Scientist: What surface does this nanobody cover on its target, a DUF72 domain-containing protein from Sulfuricellaceae?

Colleague: A patch of helices and adjoining loops, mixing aromatic, polar and charged side chains. Every structure and binding change here is computed by a model that assesses predicted interfaces; none is measured.

Scientist: Here is the target: MEKSANHSFYIGSAGWEHPQWEGCFYPDGMPPEWRLTFYNTAFPCVYLAYGEWSGLDLQTLNALVEDTLARFRFVLEPNPAGLSDGDRARLEVLAPRIDPFGGQVVWLEGKLDLKRLAGDLKKLAESTGPVYLISRDHDLAAMNQVKTLLEIMGL

And the starting binder: QVQLQESGGGLVQAGGSLRLSCAASGRTIINYPAGWFRQAPGKEREFVAAVSRSGERTYNADSVKGRFTISRDNAKNTVSLQMNSLKPEDTAVYYCAAHIEREGEPLYHLYWGQGTQVTVSS

A model of the two together, with the target as the first chain:
Amino acid sequence: MEKSANHSFYIGSAGWEHPQWEGCFYPDGMPPEWRLTFYNTAFPCVYLAYGEWSGLDLQTLNALVEDTLARFRFVLEPNPAGLSDGDRARLEVLAPRIDPFGGQVVWLEGKLDLKRLAGDLKKLAESTGPVYLISRDHDLAAMNQVKTLLEIMGL
Amino acid sequence: QVQLQESGGGLVQAGGSLRLSCAASGRTIINYPAGWFRQAPGKEREFVAAVSRSGERTYNADSVKGRFTISRDNAKNTVSLQMNSLKPEDTAVYYCAAHIEREGEPLYHLYWGQGTQVTVSS
Repeated sequence: MEKSANHSFYIGSAGWEHPQWEGCFYPDGMPPEWRLTFYNTAFPCVYLAYGEWSGLDLQTLNALVEDTLARFRFVLEPNPAGLSDGDRARLEVLAPRIDPFGGQVVWLEGKLDLKRLAGDLKKLAESTGPVYLISRDHDLAAMNQVKTLLEIMGL
Repeated sequence: QVQLQESGGGLVQAGGSLRLSCAASGRTIINYPAGWFRQAPGKEREFVAAVSRSGERTYNADSVKGRFTISRDNAKNTVSLQMNSLKPEDTAVYYCAAHIEREGEPLYHLYWGQGTQVTVSS
């Protein structure tokens, strides 16, 4: 079922909490603390800016790991100033859900050119390591188009 | 083809109780998340309750808090919703939804049952 780690492709968003998703992506009435659990059934990764993951305590980070499927990936922006001791502790908690060798982030924003994207994906599939396609503008329709494209391409 | 099957719906008087159950077909495993949603005529589907993989954490919508209890039995591979103190506004089709572990199925796909009608008369 799963692809080789050499060209695994993941579609996700920058963050999982967005007001425009309430009542449409997240069914009405869903409490905020359940939203990551729901999100990871639709998308296999989420990007977190340094401030987002570095601002969480270890108990909260452990809950994020427990709330996601084993193959789910957090894509973390590195500390621009280098790792602190606190950052190292946080990465240890998140280890089951991050790629130890990193990967490429491909940003998506605005109207997608699916034909061009498919060509870019074919080229990326020739290299090693995971590729994380991350929606910067949280456009669910675009994210679902990419999800379908990846499925059609067998990626 | 994987199917989730709900049971336990029906007609009940206000103030009464029903217990809904959800099971997956074959040798599939109901995984995480697992929960119940409902849809009344002319309305959007709404969240009712969800339960963690272990069963240790549960979440309820505010509208059912204190009245509905979700639970799961991993040995029987079922998810249940105990509905007490039912009100006419609880009338809806109730859907079980879950991630299912099965070889060959998409890893990131939430499966839905066909629904079971719950009607609460005043």

Numbering is sequential along each chain. The first step pairs two CDR3 replacements, Gly104Asn and Tyr108Arg. Gly104 has no steady contact, while Tyr108 rests on the target's Pro44 and Arg71. Is binding lost?

Colleague: Yes, predicted binding declines, so the starting design stays. No reliable pose emerges. An arginine near the target's Arg71 might be repelled, though either replacement could be responsible.

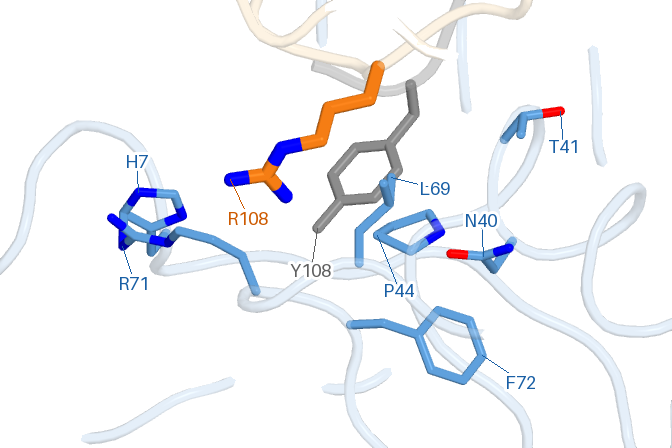
Tyr108Arg near the target's Pro44 and Arg71, with the old side chain gray, the new one orange and target residues blue. Here and below, any dashes link polar atoms that lie close in one sampled model; only those that persist from model to model count as bonds in the text.

Scientist: Leu110, in CDR3, packs against the target's Phe38 and Thr41. True or false: with Leu110Val, the binder no longer binds as well.

Colleague: True, it is predicted to bind far less well, and we keep leucine. The pose is uncertain, but valine is one carbon shorter and may not reach that surface.

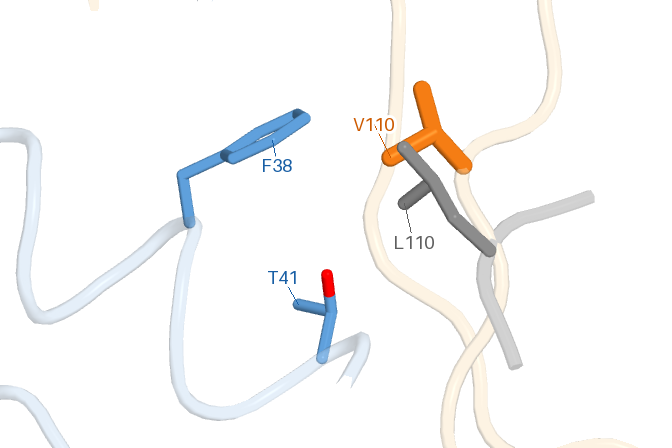
Leu110Val beside the target's Phe38 and Thr41.

Scientist: Tyr59, in CDR2, lies against the target's Glu33 and Trp34, and His109 grazes its Thr41. What do Tyr59Lys and His109Pro do to binding?

Colleague: They greatly weaken it in the model and are dropped. Without a dependable pose, I can only suggest that lysine misses the ring's packing or that proline distorts CDR3.

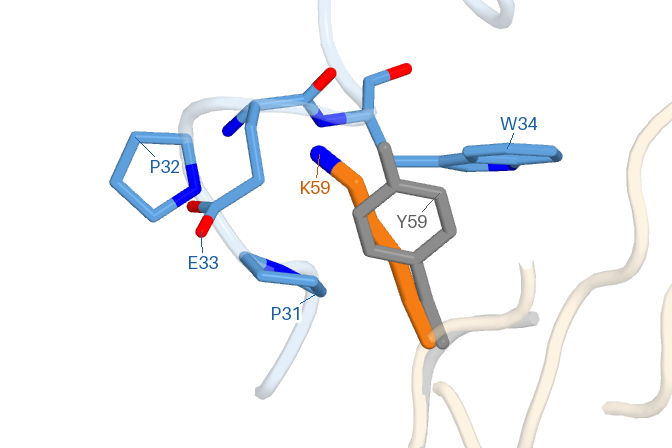
Tyr59Lys laid onto the earlier pose, near the target's Glu33 and Trp34.

Scientist: Pro33, in CDR1, touches the target's Trp34, Thr37 and Thr41, and Tyr108 still meets its Pro44 and Arg71. Identify the impact of Pro33Ser with Tyr108Ile.

Colleague: Predicted binding strength falls sharply, so neither stays. The binder cannot be placed confidently. Both replacements remove a ring from the interface, and either might cost packing.

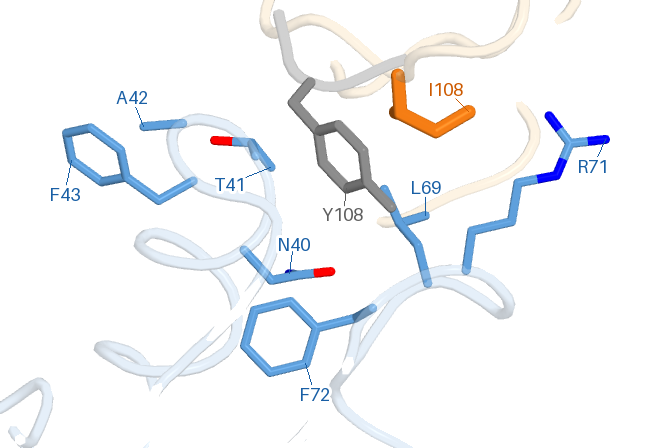
Tyr108Ile laid onto the earlier pose, near the target's Thr41, Leu69 and Arg71.

Scientist: Next come Pro33Leu, at that same proline, and Ser52Tyr, at a CDR2 serine with no steady contact. Is binding lost?

Colleague: Yes, expected binding declines steeply, leaving the starting design in place. There is no trustworthy pose, but both side chains grow and could crowd the surface around the target's Trp34.

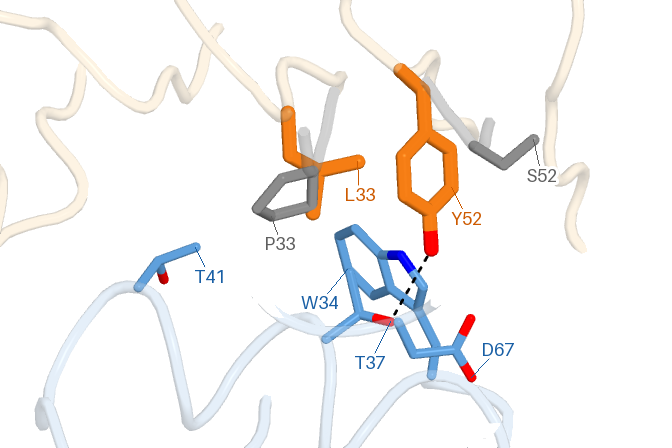
Pro33Leu and Ser52Tyr near the target's Trp34, Thr37 and Asp67.

Scientist: Glu105 has no lasting contact, and Tyr108 leans on the target's Pro44 and Arg71. True or false: with Glu105His and Tyr108Trp, the binder no longer binds as well.

Colleague: False; it is predicted to bind far better and becomes the best design so far. The pose shifts. Trp108 packs against the target's Thr37, Asn40, Thr41, Thr68 and Leu69, and hydrogen-bonds to Asn40 and the Asp67 backbone. His105 only brushes the target's Leu69 and Arg71, while the binder's Arg53 and Ser54 gain contacts with the target's Glu66. Tryptophan's broad ring and NH donor plausibly suit this partly polar site, though the two replacements share the credit.

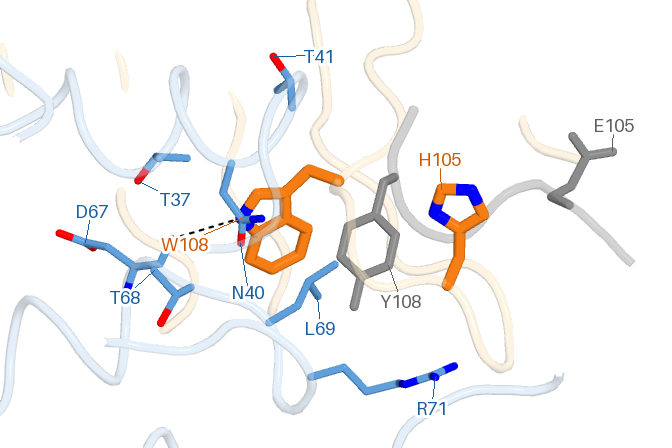
Tyr108Trp and Glu105His near the target's Asn40, Asp67 and Leu69, with the old binder laid onto the new pose.

Scientist: Trp108 now has those contacts, and the binder's His99 touches the target's Thr37. What do His99Gln and Trp108Gln do?

Colleague: They weaken computed binding greatly and are discarded. Gln99 hydrogen-bonds to the target's Asn40 and touches Thr41 and Leu69. Gln108 also packs on those three but makes none of tryptophan's hydrogen bonds. The new bond apparently cannot offset what goes with the two rings.

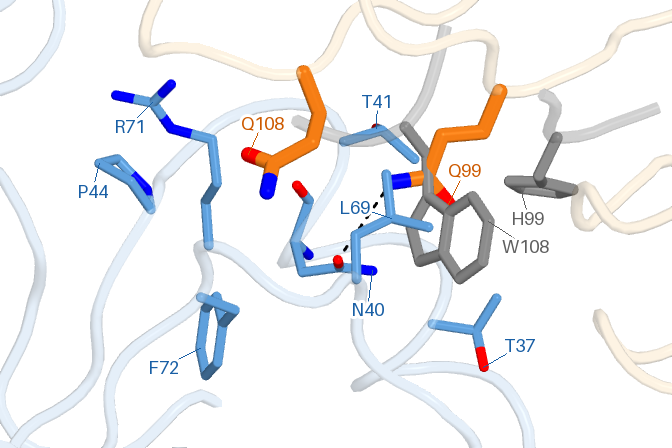
Trp108Gln and His99Gln near the target's Thr37, Asn40 and Thr41.

Scientist: Leu107 now lies along the target's Thr41, Ala42, Phe43 and Pro44, while Leu110 only skims its Phe38 and Thr41. Identify the impact of Leu107Thr with Leu110Ile.

Colleague: Predicted binding strength increases, making this the best design so far. Thr107 trades the target's Ala42 for Asn40, and Ile110 settles against Thr41. Threonine may suit that polar edge. Isoleucine branches like valine but keeps leucine's size, which may preserve reach. Their contributions cannot be separated.

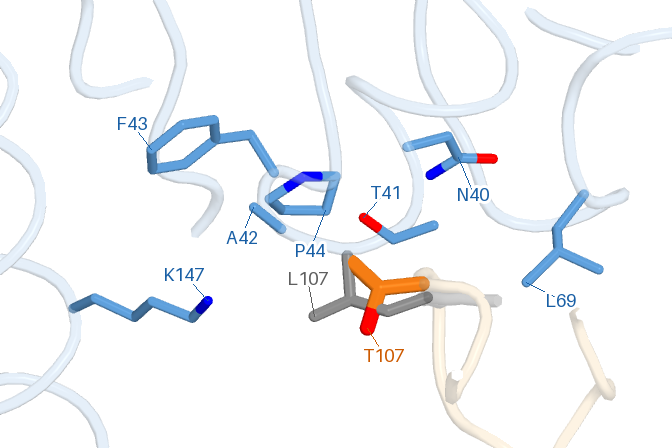
Leu107Thr beside the target's Asn40, Thr41, Phe43 and Pro44.

Scientist: Ser52 lightly touches the target's Trp34, and Tyr59 covers its Pro31, Glu33 and Trp34. Is binding lost with Ser52Pro and Tyr59Ser?

Colleague: Yes, modelled binding drops heavily, so both are rejected. No convincing pose appears. Serine probably covers too little of tyrosine's patch, and proline could strain CDR2.

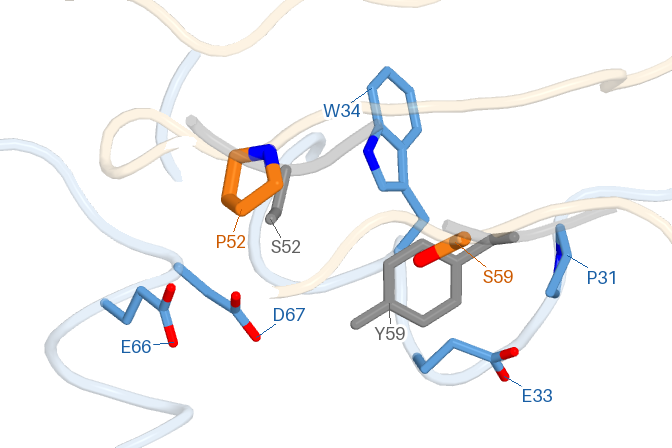
Tyr59Ser and Ser52Pro near the target's Pro31, Glu33 and Trp34.

Scientist: Glu101, in CDR3, rests against the target's Leu69. True or false: with Glu101Asn, the binder no longer binds as well as the best design so far.

Colleague: True, it is expected to bind much less well, and glutamate stays. The pose is unresolved, and that modest contact hardly explains the loss. Glutamate's length or charge may matter.

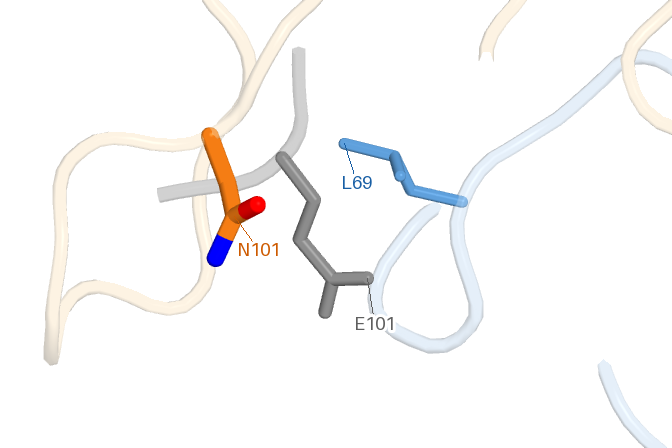
Glu101Asn laid onto the earlier pose, beside the target's Leu69.

Scientist: Pro33 sits on the target's Trp34 and Thr37. Arg53 packs on its Glu66 and hydrogen-bonds to its Thr68 backbone, close to the like charge of its Arg97. What do Pro33Glu and Arg53Glu do?

Colleague: They severely weaken predicted binding and are set aside. No firm pose results. Any relief near the target's Arg97 may be outweighed by bringing acids toward its Glu66 and Asp67, or by losing proline's packing.

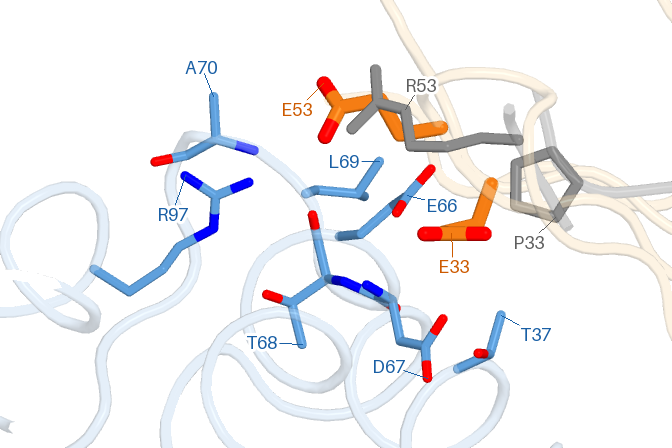
Pro33Glu and Arg53Glu near the target's Thr37, Glu66, Asp67 and Arg97.

Scientist: His105 brushes the target's Leu69 and Arg71. Trp108 hydrogen-bonds to its Asn40 and packs there and on Thr41, Thr68 and Leu69. Identify the impact of His105Gln with Trp108Arg.

Colleague: Computed binding strength decreases greatly, so neither is kept. The placement is unreliable. I suspect the lost tryptophan, which has far more contact than the histidine, but this pair cannot establish that.

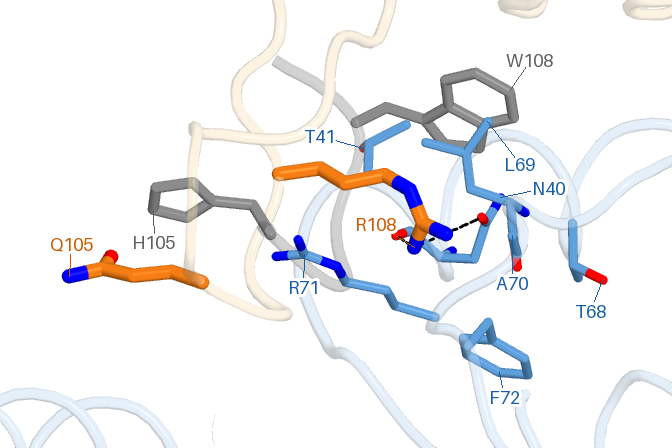
Trp108Arg and His105Gln near the target's Asn40, Leu69 and Arg71.

Scientist: Is binding lost with Trp108Leu alone, starting from those same tryptophan contacts?

Colleague: Yes, predicted binding falls a long way, and tryptophan remains. Leu108 keeps the backbone hydrogen bond to the target's Asn40 and touches Thr41 and Leu69. It loses the other bond and the packing on Asn40 and Thr68, and the binder's Thr107 also leaves Asn40. Hydrophobicity alone seems insufficient; the large ring appears to matter.

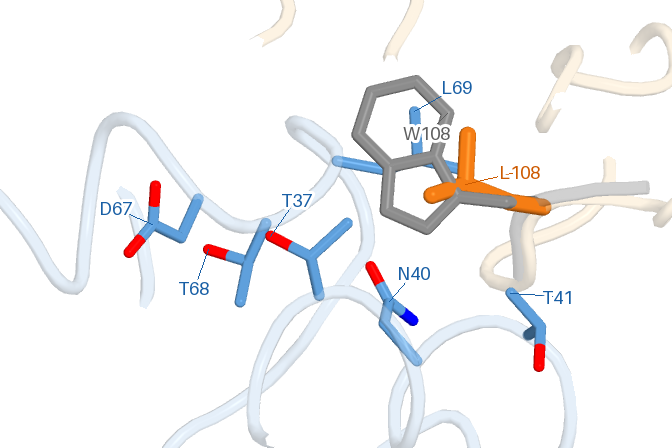
Trp108Leu among the target's Asn40, Thr41, Thr68 and Leu69.

Scientist: Tyr59 covers the target's Pro31, Glu33 and Trp34, and Thr107 meets its Asn40, Thr41, Phe43 and Pro44. True or false: with Tyr59Arg and Thr107Tyr, the binder no longer binds as well.

Colleague: True, it binds far less well in the model, so both go. No pose is credible. Tyrosine may be too bulky at 107, and arginine, like lysine and serine, may be a poor substitute for the ring at 59.

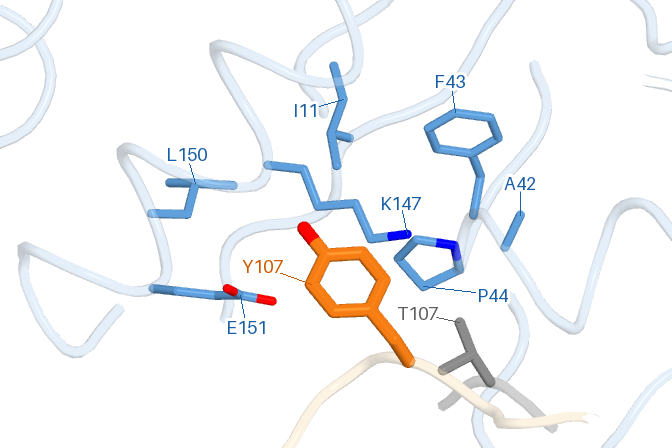
Thr107Tyr near the target's Ala42, Phe43 and Pro44.

Scientist: His99 currently touches the target's Thr41. What does His99Tyr do?

Colleague: It strengthens predicted binding and gives the best design so far. Tyr99 hydrogen-bonds to the target's Trp34 and packs on Trp34, Thr37 and Thr41, probably because the longer side chain spans them. The binder's Trp108 and Ile110 gain the target's Thr37 and Phe38, respectively. The gain comes even though Trp108 loses one bond to the target's Asn40 and Tyr59 leaves its Pro31.

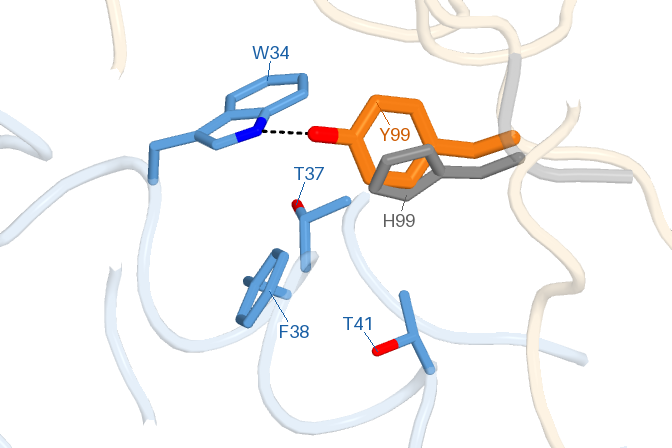
His99Tyr beside the target's Trp34, Thr37 and Thr41.

Scientist: Tyr99 has those contacts, while Gly104 just grazes the target's Arg71. Identify the impact of Tyr99His with Gly104Tyr.

Colleague: Expected binding strength decreases, so neither is adopted. Tyr104 packs on the target's Arg71, but His99 retains only Thr41, and the neighboring contacts revert. Given the previous step, losing Tyr99 is the likely cause, and Tyr104 does not make up for it.

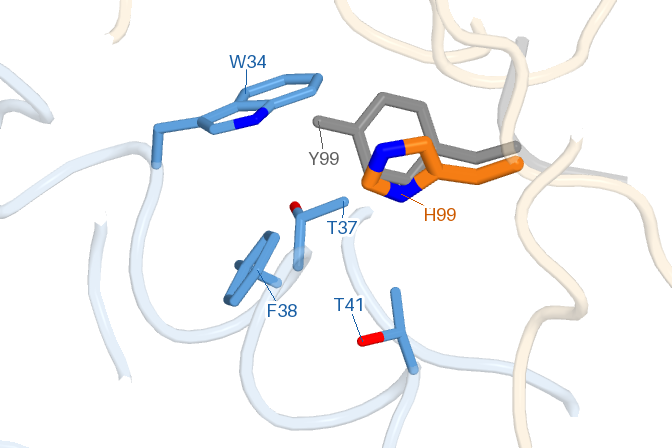
Tyr99His beside the target's Trp34, Thr37 and Thr41.

Scientist: Which design is best overall?

Colleague: The one carrying His99Tyr, Glu105His, Leu107Thr, Tyr108Trp and Leu110Ile, all in CDR3. It has a confidently modelled interface and is predicted to bind far better than the start.

Its sequence is: QVQLQESGGGLVQAGGSLRLSCAASGRTIINYPAGWFRQAPGKEREFVAAVSRSGERTYNADSVKGRFTISRDNAKNTVSLQMNSLKPEDTAVYYCAAYIEREGHPTWHIYWGQGTQVTVSS

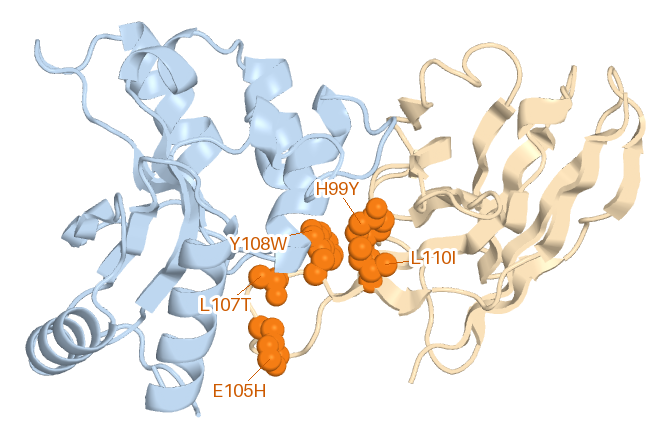
The final complex, with the target pale blue, the binder pale orange and side chains that differ from the start as orange spheres.

Scientist: What does this target want from a binder?

Colleague: The predictions favor two large aromatics that can also hydrogen-bond: tyrosine at 99, reaching the target's Trp34, and tryptophan at 108, spanning its Thr37, Asn40, Thr41, Thr68 and Leu69. Beside them, they favor threonine at 107 with isoleucine at 110, and retaining Glu101.

The binder's Pro33, Phe47, Ala50 and Tyr59 surround the target's Trp34, while Ser52, Arg53, Ser54 and Arg57 offer hydrogen bonds and positive charge to its acidic Glu66 and Asp67. Of these, Phe47, Ala50, Ser54 and Arg57 are never varied.

The predictions argue most directly against leucine at 108, valine at 110 and asparagine at 101. Replacing Pro33 or Tyr59, or putting arginine at 108, also looks unfavorable, though that evidence comes only from paired replacements.